# Mutations in a minibinder for G protein subunit beta-2

Our target is guanine nucleotide-binding protein G(I)/G(S)/G(T) subunit beta-2.

Target sequence: MSELEQLRQEAEQLRNQIRDARKACGDSTLTQITAGLDPVGRIQMRTRRTLRGHLAKIYAMHWGTDSRLLVSASQDGKLIIWDSYTTNKVHAIPLRSSWVMTCAYAPSGNFVACGGLDNICSIYSLKTREGNVRVSRELPGHTGYLSCCRFLDDNQIITSSGDTTCALWDIETGQQTVGFAGHSGDVMSLSLAPDGRTFVSGACDASIKLWDVRDSMCRQTFIGHESDINAVAFFPNGYAFTTGSDDATCRLFDLRADQELLMYSHDNIICGITSVAFSRSGRLLLAGYDDFNCNIWDAMKGDRAGVLAGHDNRVSCLGVTDDGMAVATGSWDSFLKIWN

Starting binder sequence: MSKEKLEKMQKEVIKGISELIEALKKSDLSEKVREDAIRIFEKYKKQGEENPEVVRTVRNLVKRFIEMMDLDDEEIEELLKRLEIISEKIDESL

Co-folded model of the target and the binder:
Amino acid sequence: MSELEQLRQEAEQLRNQIRDARKACGDSTLTQITAGLDPVGRIQMRTRRTLRGHLAKIYAMHWGTDSRLLVSASQDGKLIIWDSYTTNKVHAIPLRSSWVMTCAYAPSGNFVACGGLDNICSIYSLKTREGNVRVSRELPGHTGYLSCCRFLDDNQIITSSGDTTCALWDIETGQQTVGFAGHSGDVMSLSLAPDGRTFVSGACDASIKLWDVRDSMCRQTFIGHESDINAVAFFPNGYAFTTGSDDATCRLFDLRADQELLMYSHDNIICGITSVAFSRSGRLLLAGYDDFNCNIWDAMKGDRAGVLAGHDNRVSCLGVTDDGMAVATGSWDSFLKIWN
Amino acid sequence: MSKEKLEKMQKEVIKGISELIEALKKSDLSEKVREDAIRIFEKYKKQGEENPEVVRTVRNLVKRFIEMMDLDDEEIEELLKRLEIISEKIDESL
Repeated sequence: MSELEQLRQEAEQLRNQIRDARKACGDSTLTQITAGLDPVGRIQMRTRRTLRGHLAKIYAMHWGTDSRLLVSASQDGKLIIWDSYTTNKVHAIPLRSSWVMTCAYAPSGNFVACGGLDNICSIYSLKTREGNVRVSRELPGHTGYLSCCRFLDDNQIITSSGDTTCALWDIETGQQTVGFAGHSGDVMSLSLAPDGRTFVSGACDASIKLWDVRDSMCRQTFIGHESDINAVAFFPNGYAFTTGSDDATCRLFDLRADQELLMYSHDNIICGITSVAFSRSGRLLLAGYDDFNCNIWDAMKGDRAGVLAGHDNRVSCLGVTDDGMAVATGSWDSFLKIWN
Repeated sequence: MSKEKLEKMQKEVIKGISELIEALKKSDLSEKVREDAIRIFEKYKKQGEENPEVVRTVRNLVKRFIEMMDLDDEEIEELLKRLEIISEKIDESL
């Protein structure tokens, strides 16, 4: 074995050790609350910050990968990028259309995207020579509203639409490169697998479909929900995902077993779910509800472990930071709240 | 669904959208909100006139619009509800 091969092996071993140590320290708040996975007591998370500045319903938010900046989209016709540590607005971007339903932060931090009832995914560059925000590209082509979007990288974005399709776009050319047709109802949500090779889509046909990003073929279809699916999110390991539906349930599906593993429900919960996210470790599932609350579920046991109460209207969106240290919730009450 | 049934439903949806646009024009909405709403419904009207299949997407558009609009305008609310009912029949035909 050459010295170069020995150094490469040692570097890989060190990388794995760092990754494992980071996992052990990640989600420290959730680990403190859920240690041992057996009966969890009440989980109390507190609002640490309230982000004030939107003047109408918030429909979407998305964390940047730095676990500090986040973007939010509101019916006030603004896309706001917040510093969650200081509560300051980093950018306030006026939109052509007020009827926005989704937003996304690119992994690089260089771009944000939004879209809604105008059927257009709009891409904004955050880092320009002038220091201002500028429209980089508009992506027309969907014949229904834009329900969700997520960047693969600075040149590629996936969209879902009320026209029952998803699409992959080349941002530089402005052209759709792959179309994902197969749903028989409005596609409401999508989630990228951690490996960047597949994604899931949830639709008003009560089904979830797994797609390969590189081609137009549906790999798997998951059934079980009894009503519209409003939200999907991959489990951190990429072999499972969760869903939230108007049938008042969240469910966990296993890709390899091709089946539903768990259902998260309670007799007293009869309202729809708007948003779902996993804690970094995957031990907790957070779900936003039409009844103004978020429920915290033990993802492995299926028991409700806590409630985030404090919004005065529907929770429309939520997300967990990549470092696992914070949760953000967005609401039709026009506020974002940061919890831990 | 037959072409004739779809074209009949198309005409009903287009008529409903036209009535909604006229009500929006005379509403108390702020100029930006009003013009944005009119532009969106004009786009769907044109798309629906050119391709009857597009009217299949109207139900959830209207649902989203009802959720998004914070209106105290009973005429607009009634027109949106009627359009939702018409488009629900199209979805059930799928």

Nothing here is measured in a laboratory: the structures and the effects on binding are all computational predictions.

## 1. Positions 36 and 67

We begin with two binder mutations, D to L at position 36 in helix 2 and E to G at position 67 in helix 3. D36 hydrogen-bonds to target S98 and lies against W99, while the backbone of E67 bonds to target K57.

The pair is computed to be strongly unfavorable. The candidate has no reliable bound position, perhaps because leucine cannot replace aspartate's hydrogen bonds, or because glycine loosens the helix. The starting design remains our template, the best design so far.

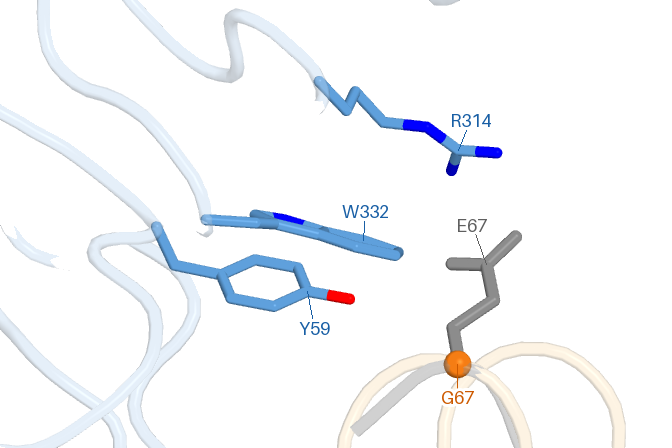
E to G at position 67, with the old residue in gray, the new in orange, and target Y59, R314 and W332 in blue. These views use one predicted model apiece and draw its polar contacts as dashes; the text goes by what most predictions agree on, which may be fewer bonds.

## 2. Position 67

Now consider E to K at position 67 alone, reversing the charge of a residue that meets target K57 through its backbone.

This mutation is computed to be favorable, and the candidate becomes the template. Lysine forms a salt bridge with target D246, so a positive charge probably suits this acidic neighbor better. Elsewhere, binder V33 gains a backbone hydrogen bond to target W99, while binder K43 loses its bond to target D118.

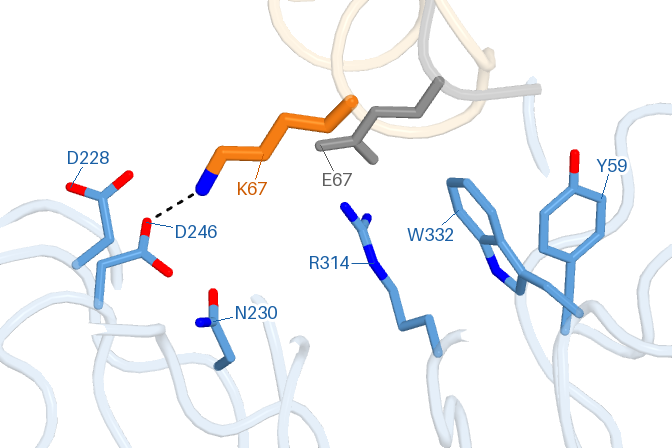
E to K at position 67, near target D228, N230 and D246.

## 3. Positions 40 and 69

Next come I to V at position 40 in helix 2 and M to V at position 69 in helix 3. Both original residues rest on target W99, and I40 also meets target L117.

Together they are computed to be highly unfavorable, so we keep the template. Binder V40 retains L117 but no longer reaches W99, which V69 still touches. Shorter side chains plausibly leave this hydrophobic patch underfilled, though we cannot separate their effects.

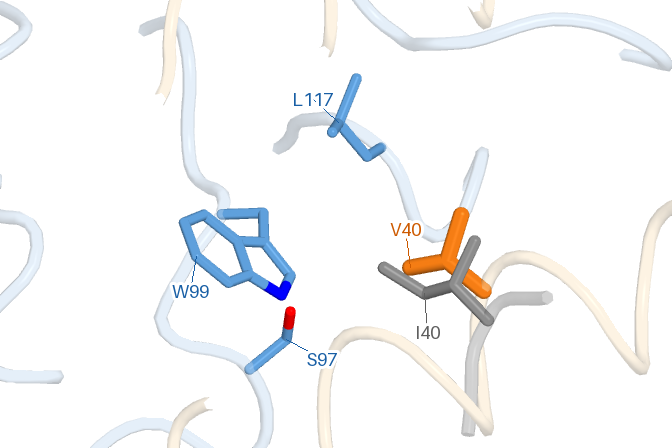
I to V at position 40, beside target S97, W99 and L117.

## 4. Positions 36 and 68

This candidate combines D to S at position 36 with M to Y at position 68. In the template, D36 contacts target S97 and S98, and M68, on helix 3, nestles among target Y59, W99, M101 and L117.

The result is computed to be very unfavorable, and neither mutation stays. Serine exchanges the S98 hydrogen bonds for bonding to target W99. Tyrosine bonds to target N230 but gives up methionine's hydrophobic packing. The new polar contacts apparently fail to repay those losses.

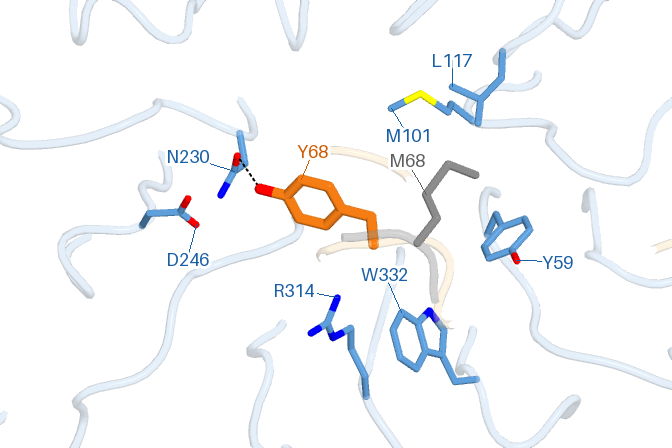
M to Y at position 68, with target Y59, M101, L117 and N230.

## 5. Positions 63 and 67

On helix 3, we have K to N at position 63 and K to W at position 67. These lysines form salt bridges with target D228 and D246, respectively.

The combination is computed to be roughly neutral, and the template stands. Asparagine finds no lasting partner, while tryptophan leans against target Y59 and W332. Aromatic packing may compensate for the missing charge pairs.

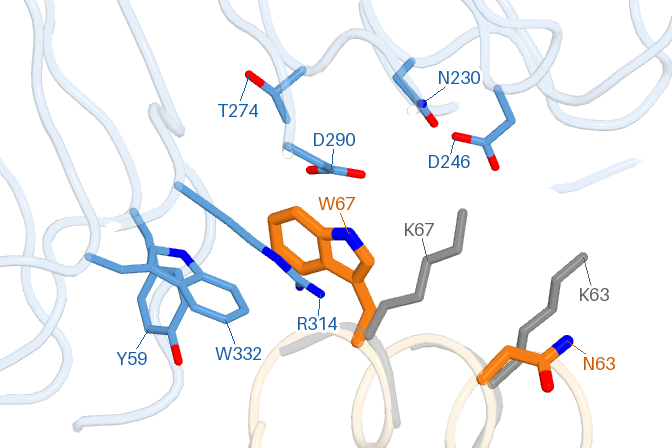
K to W at position 67 and K to N at position 63, near target Y59, D246 and W332.

## 6. Position 88

We move to helix 4 for E to V at position 88, where the glutamate has no persistent contact with the target.

Essentially no change is computed. Valine makes no steady contact either, which probably explains the indifference. The template keeps E88.

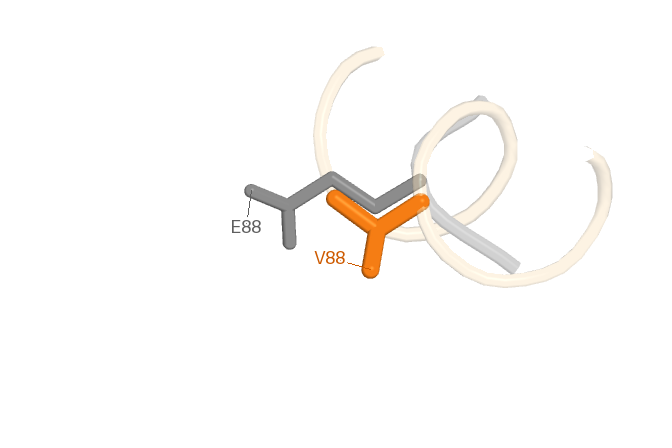
E to V at position 88, with no target residue close enough to draw.

## 7. Positions 20 and 58

Here the mutations are L to Q at position 20 in helix 1 and V to L at position 58 in helix 3. Neither original residue steadily touches the target.

This candidate is computed to be sharply unfavorable and is set aside. It cannot be placed on the target with confidence, and direct contacts offer no explanation. One possibility is that polar glutamine, bulkier leucine or both disturb the packing of the binder's own helices.

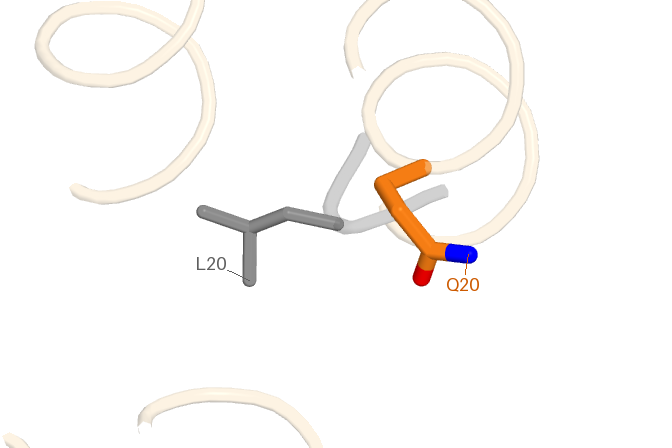
L to Q at position 20, with the candidate overlaid on the template's pose and no target residue near enough to show.

## 8. Position 14

What about I to V at position 14? This helix 1 isoleucine has no regular partner on the target.

The mutation is computed to be about neutral, leaving the template as it is. Valine also stays out of the interface, and the binder seems to tolerate the slightly smaller side chain.

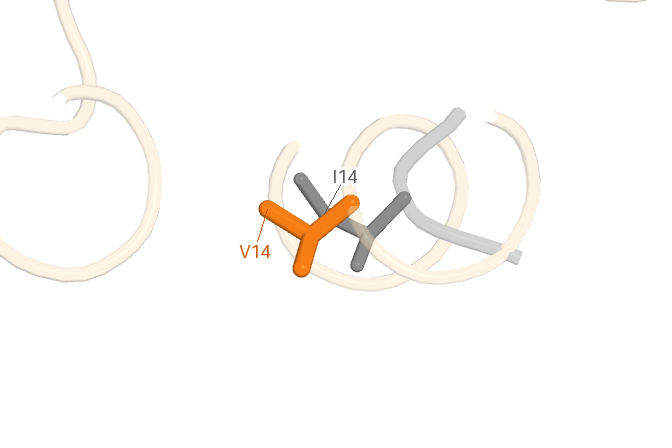
I to V at position 14, with no target residue within drawing range.

## 9. Position 70

In the loop after helix 3, take D to G at position 70. The aspartate forms a salt bridge with target K57 and lies against W332.

The computed effect is negligible, so D70 stays. Glycine only grazes those residues, but the backbone of binder M69 picks up a hydrogen bond to target K57, which may offset the loss.

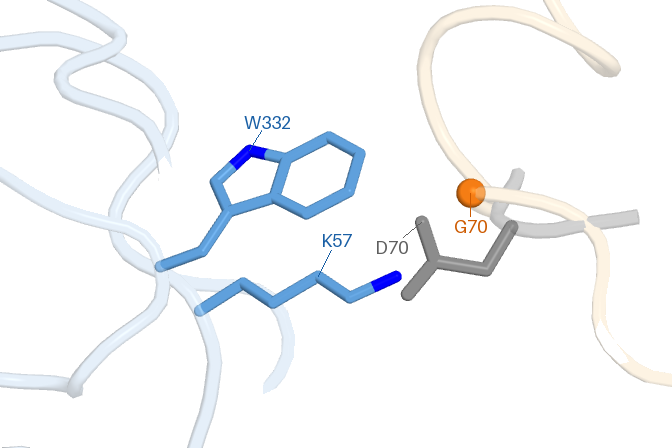
D to G at position 70, beside target K57 and W332.

## 10. Positions 60 and 69

Back on helix 3, we pair N to F at position 60 with M to L at position 69. N60 bonds to the backbone of target G162 and touches D186, while M69 rests on target W99.

The candidate is computed to be on a par with the template, which we retain. Phenylalanine sits against G162 and D186 without the hydrogen bond, and leucine merely brushes target K57 and W99. Binder M68 gains a backbone bond to K57, so small gains and losses may cancel.

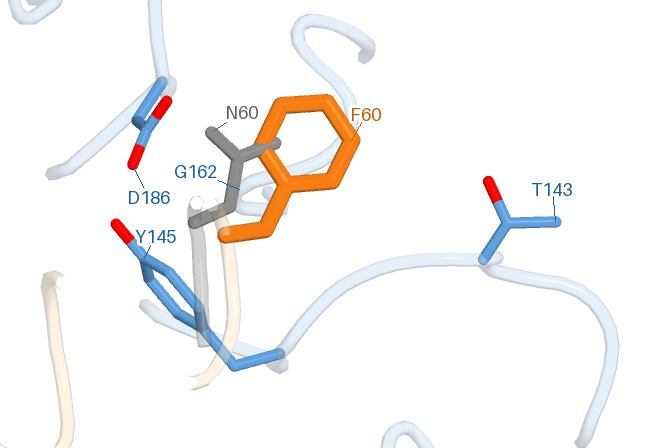
N to F at position 60, near target T143, Y145, G162 and D186.

## 11. Position 67

Our next mutation is K to H at position 67, replacing the lysine that pairs with target D246.

It is computed to be unfavorable, and lysine stays. Histidine loses the salt bridge and makes only glancing contact with target R314 and W332. Being shorter and mostly uncharged, it seems to supply neither lysine's charge pairing nor the broad aromatic packing we saw with tryptophan.

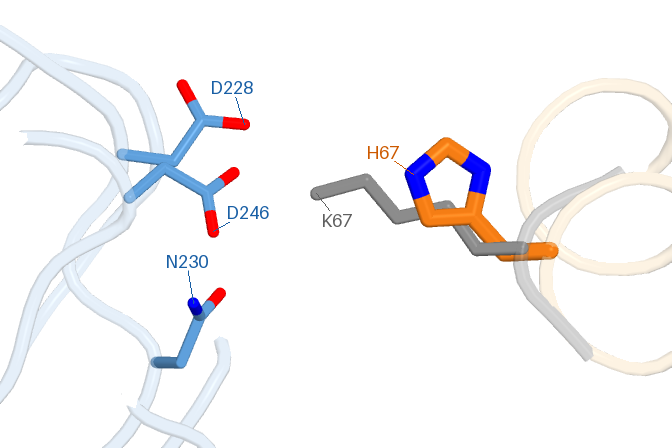
K to H at position 67, with target D228, N230 and D246.

## 12. Positions 33 and 60

Now take V to S at position 33 and N to H at position 60. V33, on helix 2, touches target Q75 and W99, bonding to the latter through its own backbone. N60 meets target G162 and D186.

The pair is computed to be favorable, giving us a new template. Serine keeps the W99 contacts and adds a hydrogen bond to target S98. Histidine keeps the G162 bond, hydrogen-bonds to D186 and lies against target Y145. A closer polar fit at either site could be responsible, but this candidate alone cannot tell us which.

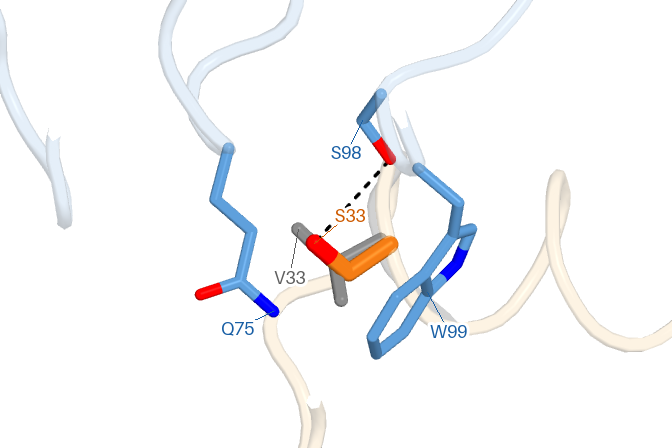
V to S at position 33, beside target Q75, S98 and W99.

## 13. Positions 32 and 33

Two neighbors on helix 2 change together: K to Y at position 32 and S to F at position 33. K32 touches target G77 and S98 and bonds to the backbone of L95. S33 engages target S98 and W99.

These mutations are computed to be severely unfavorable, and we drop both. No dependable binding arrangement emerges. The aromatic rings may crowd the target's loops, although either one could be the main cause.

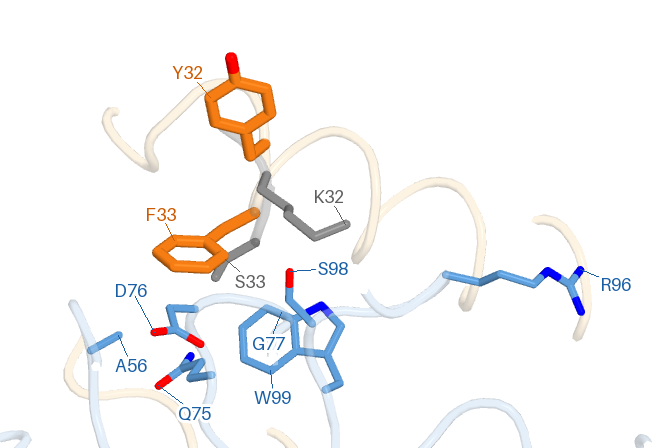
S to F at position 33 and K to Y at position 32, near target Q75, G77, S98 and W99.

## 14. Position 60

With H to N at position 60, we restore the starting residue while keeping binder S33. The histidine contacts target Y145, G162 and D186.

The reversal is computed to be unfavorable, so H60 remains. Asparagine makes the same kinds of contact with the same partners, so these do not explain the difference. Perhaps the imidazole ring fits more snugly while still hydrogen-bonding, a combination that neither asparagine nor phenylalanine offers.

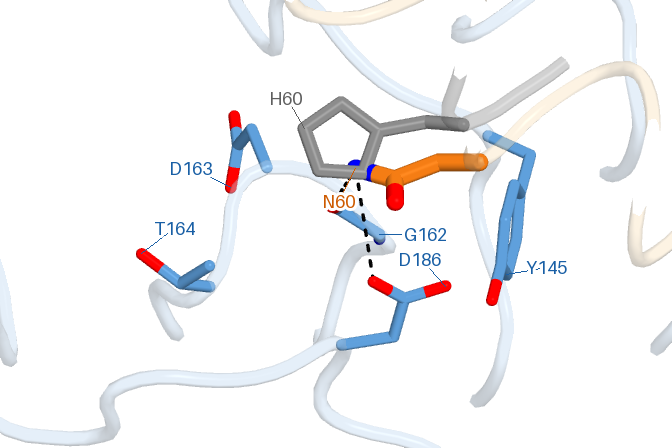
H to N at position 60, with target Y145, G162 and D186.

## 15. Position 33

The complementary reversal is S to V at position 33, with binder H60 kept. The serine hydrogen-bonds to target S98 and contacts W99.

Here the outcome is computed to be about even, and the template keeps serine. Valine gives up the S98 bond, regains target Q75 and holds on to W99. Taken together, the reversals suggest that histidine supplies most of the gain in candidate 12.

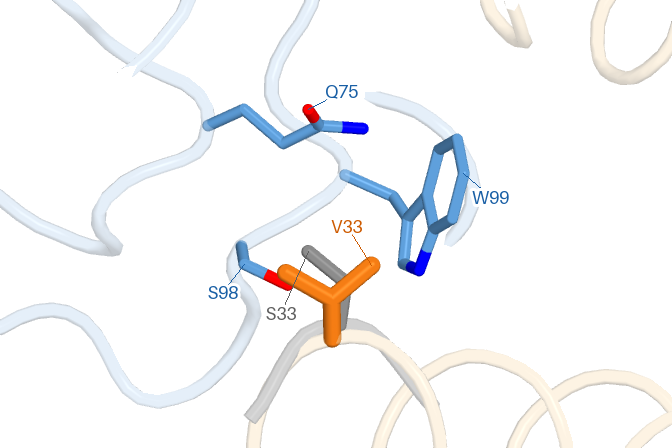
S to V at position 33, near target Q75, S98 and W99.

## 16. Positions 60 and 73

This candidate joins H to N at position 60 with D to N at position 73. H60 engages target Y145, G162 and D186, whereas D73 sits in a binder loop without a stable target partner.

The two are computed to be unfavorable, and neither carries forward. Binder N60 keeps the hydrogen bonds but loses the Y145 packing, and N73 finds no steady contact. Given candidate 14, losing histidine is the likelier cause.

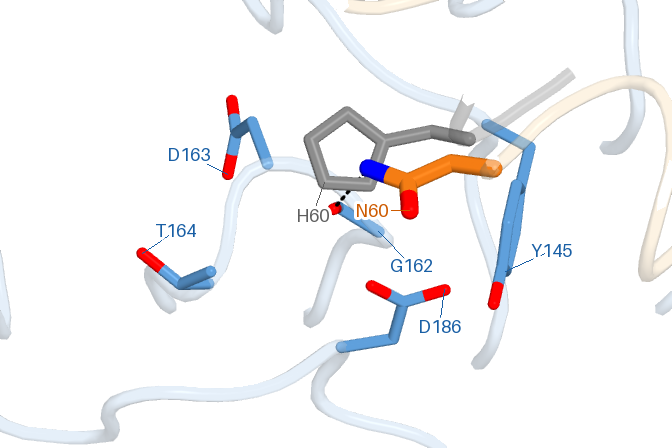
H to N at position 60, beside target Y145, G162, T164 and D186.

## 17. Position 70

Consider D to L at position 70. In the current template, this loop aspartate rests against target W332.

Leucine is computed to be unfavorable, so the template is unchanged. It also touches W332, leaving no obvious explanation in the contacts. Since glycine is tolerated in an earlier template, the cost may come from adding hydrophobic bulk to the loop more than from losing the charge.

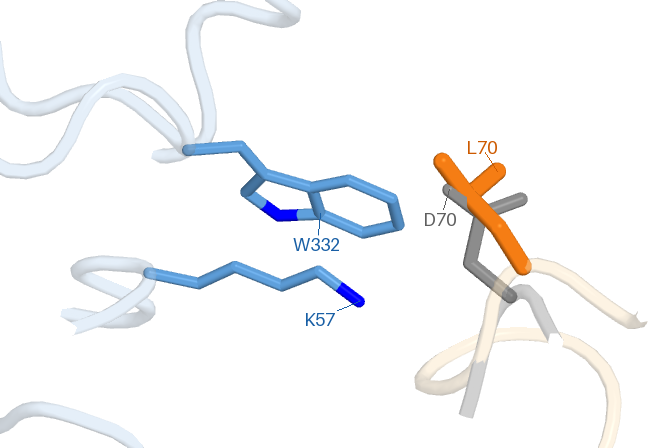
D to L at position 70, with target K57 and W332.

## What this target wants from a binder

The best design is candidate 12, which carries V to S at position 33, N to H at position 60 and E to K at position 67. It is computed to be far more favorable than the start, with a confidently predicted interface.

Final binder sequence: MSKEKLEKMQKEVIKGISELIEALKKSDLSEKSREDAIRIFEKYKKQGEENPEVVRTVRHLVKRFIKMMDLDDEEIEELLKRLEIISEKIDESL

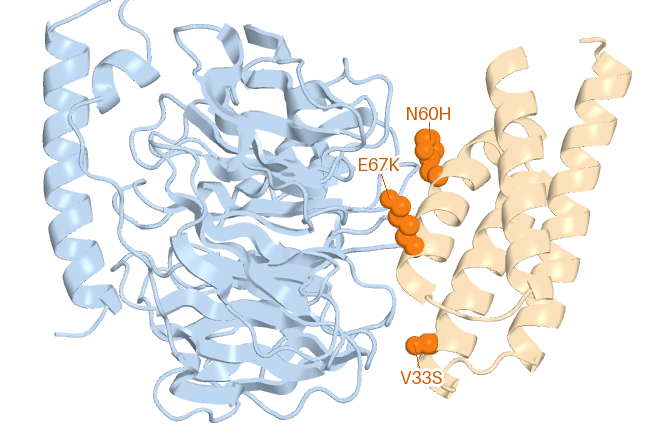
The whole final complex, with the target in pale blue, the binder in pale orange and the side chains that differ from the start as orange spheres.

So what should we take away? The predictions favor a well-filled hydrophobic center, with binder I40, F65 and M68 covering target W99 and L117. Beside it, binder K32, S33 and D36 hydrogen-bond to the target loop from L95 to W99, and either serine or valine serves at position 33.

Along helix 3, they favor histidine at position 60, against target Y145, G162 and D186. Positive side chains at binder positions 63, 64 and 67 meet the acidic patch of target D228 and D246, although tryptophan at 67 with asparagine at 63 does about as well as the lysines.

They disfavor glutamate or histidine at position 67, a return to asparagine at 60, and leucine at 70. The largest predicted losses come from paired mutations, so the blame there is uncertain. With that caution, the predictions favor preserving D36 and M68, avoiding shorter side chains at both 40 and 69, keeping aromatic pairs out of 32 and 33, and retaining L20 and V58, which may support the binder's fold.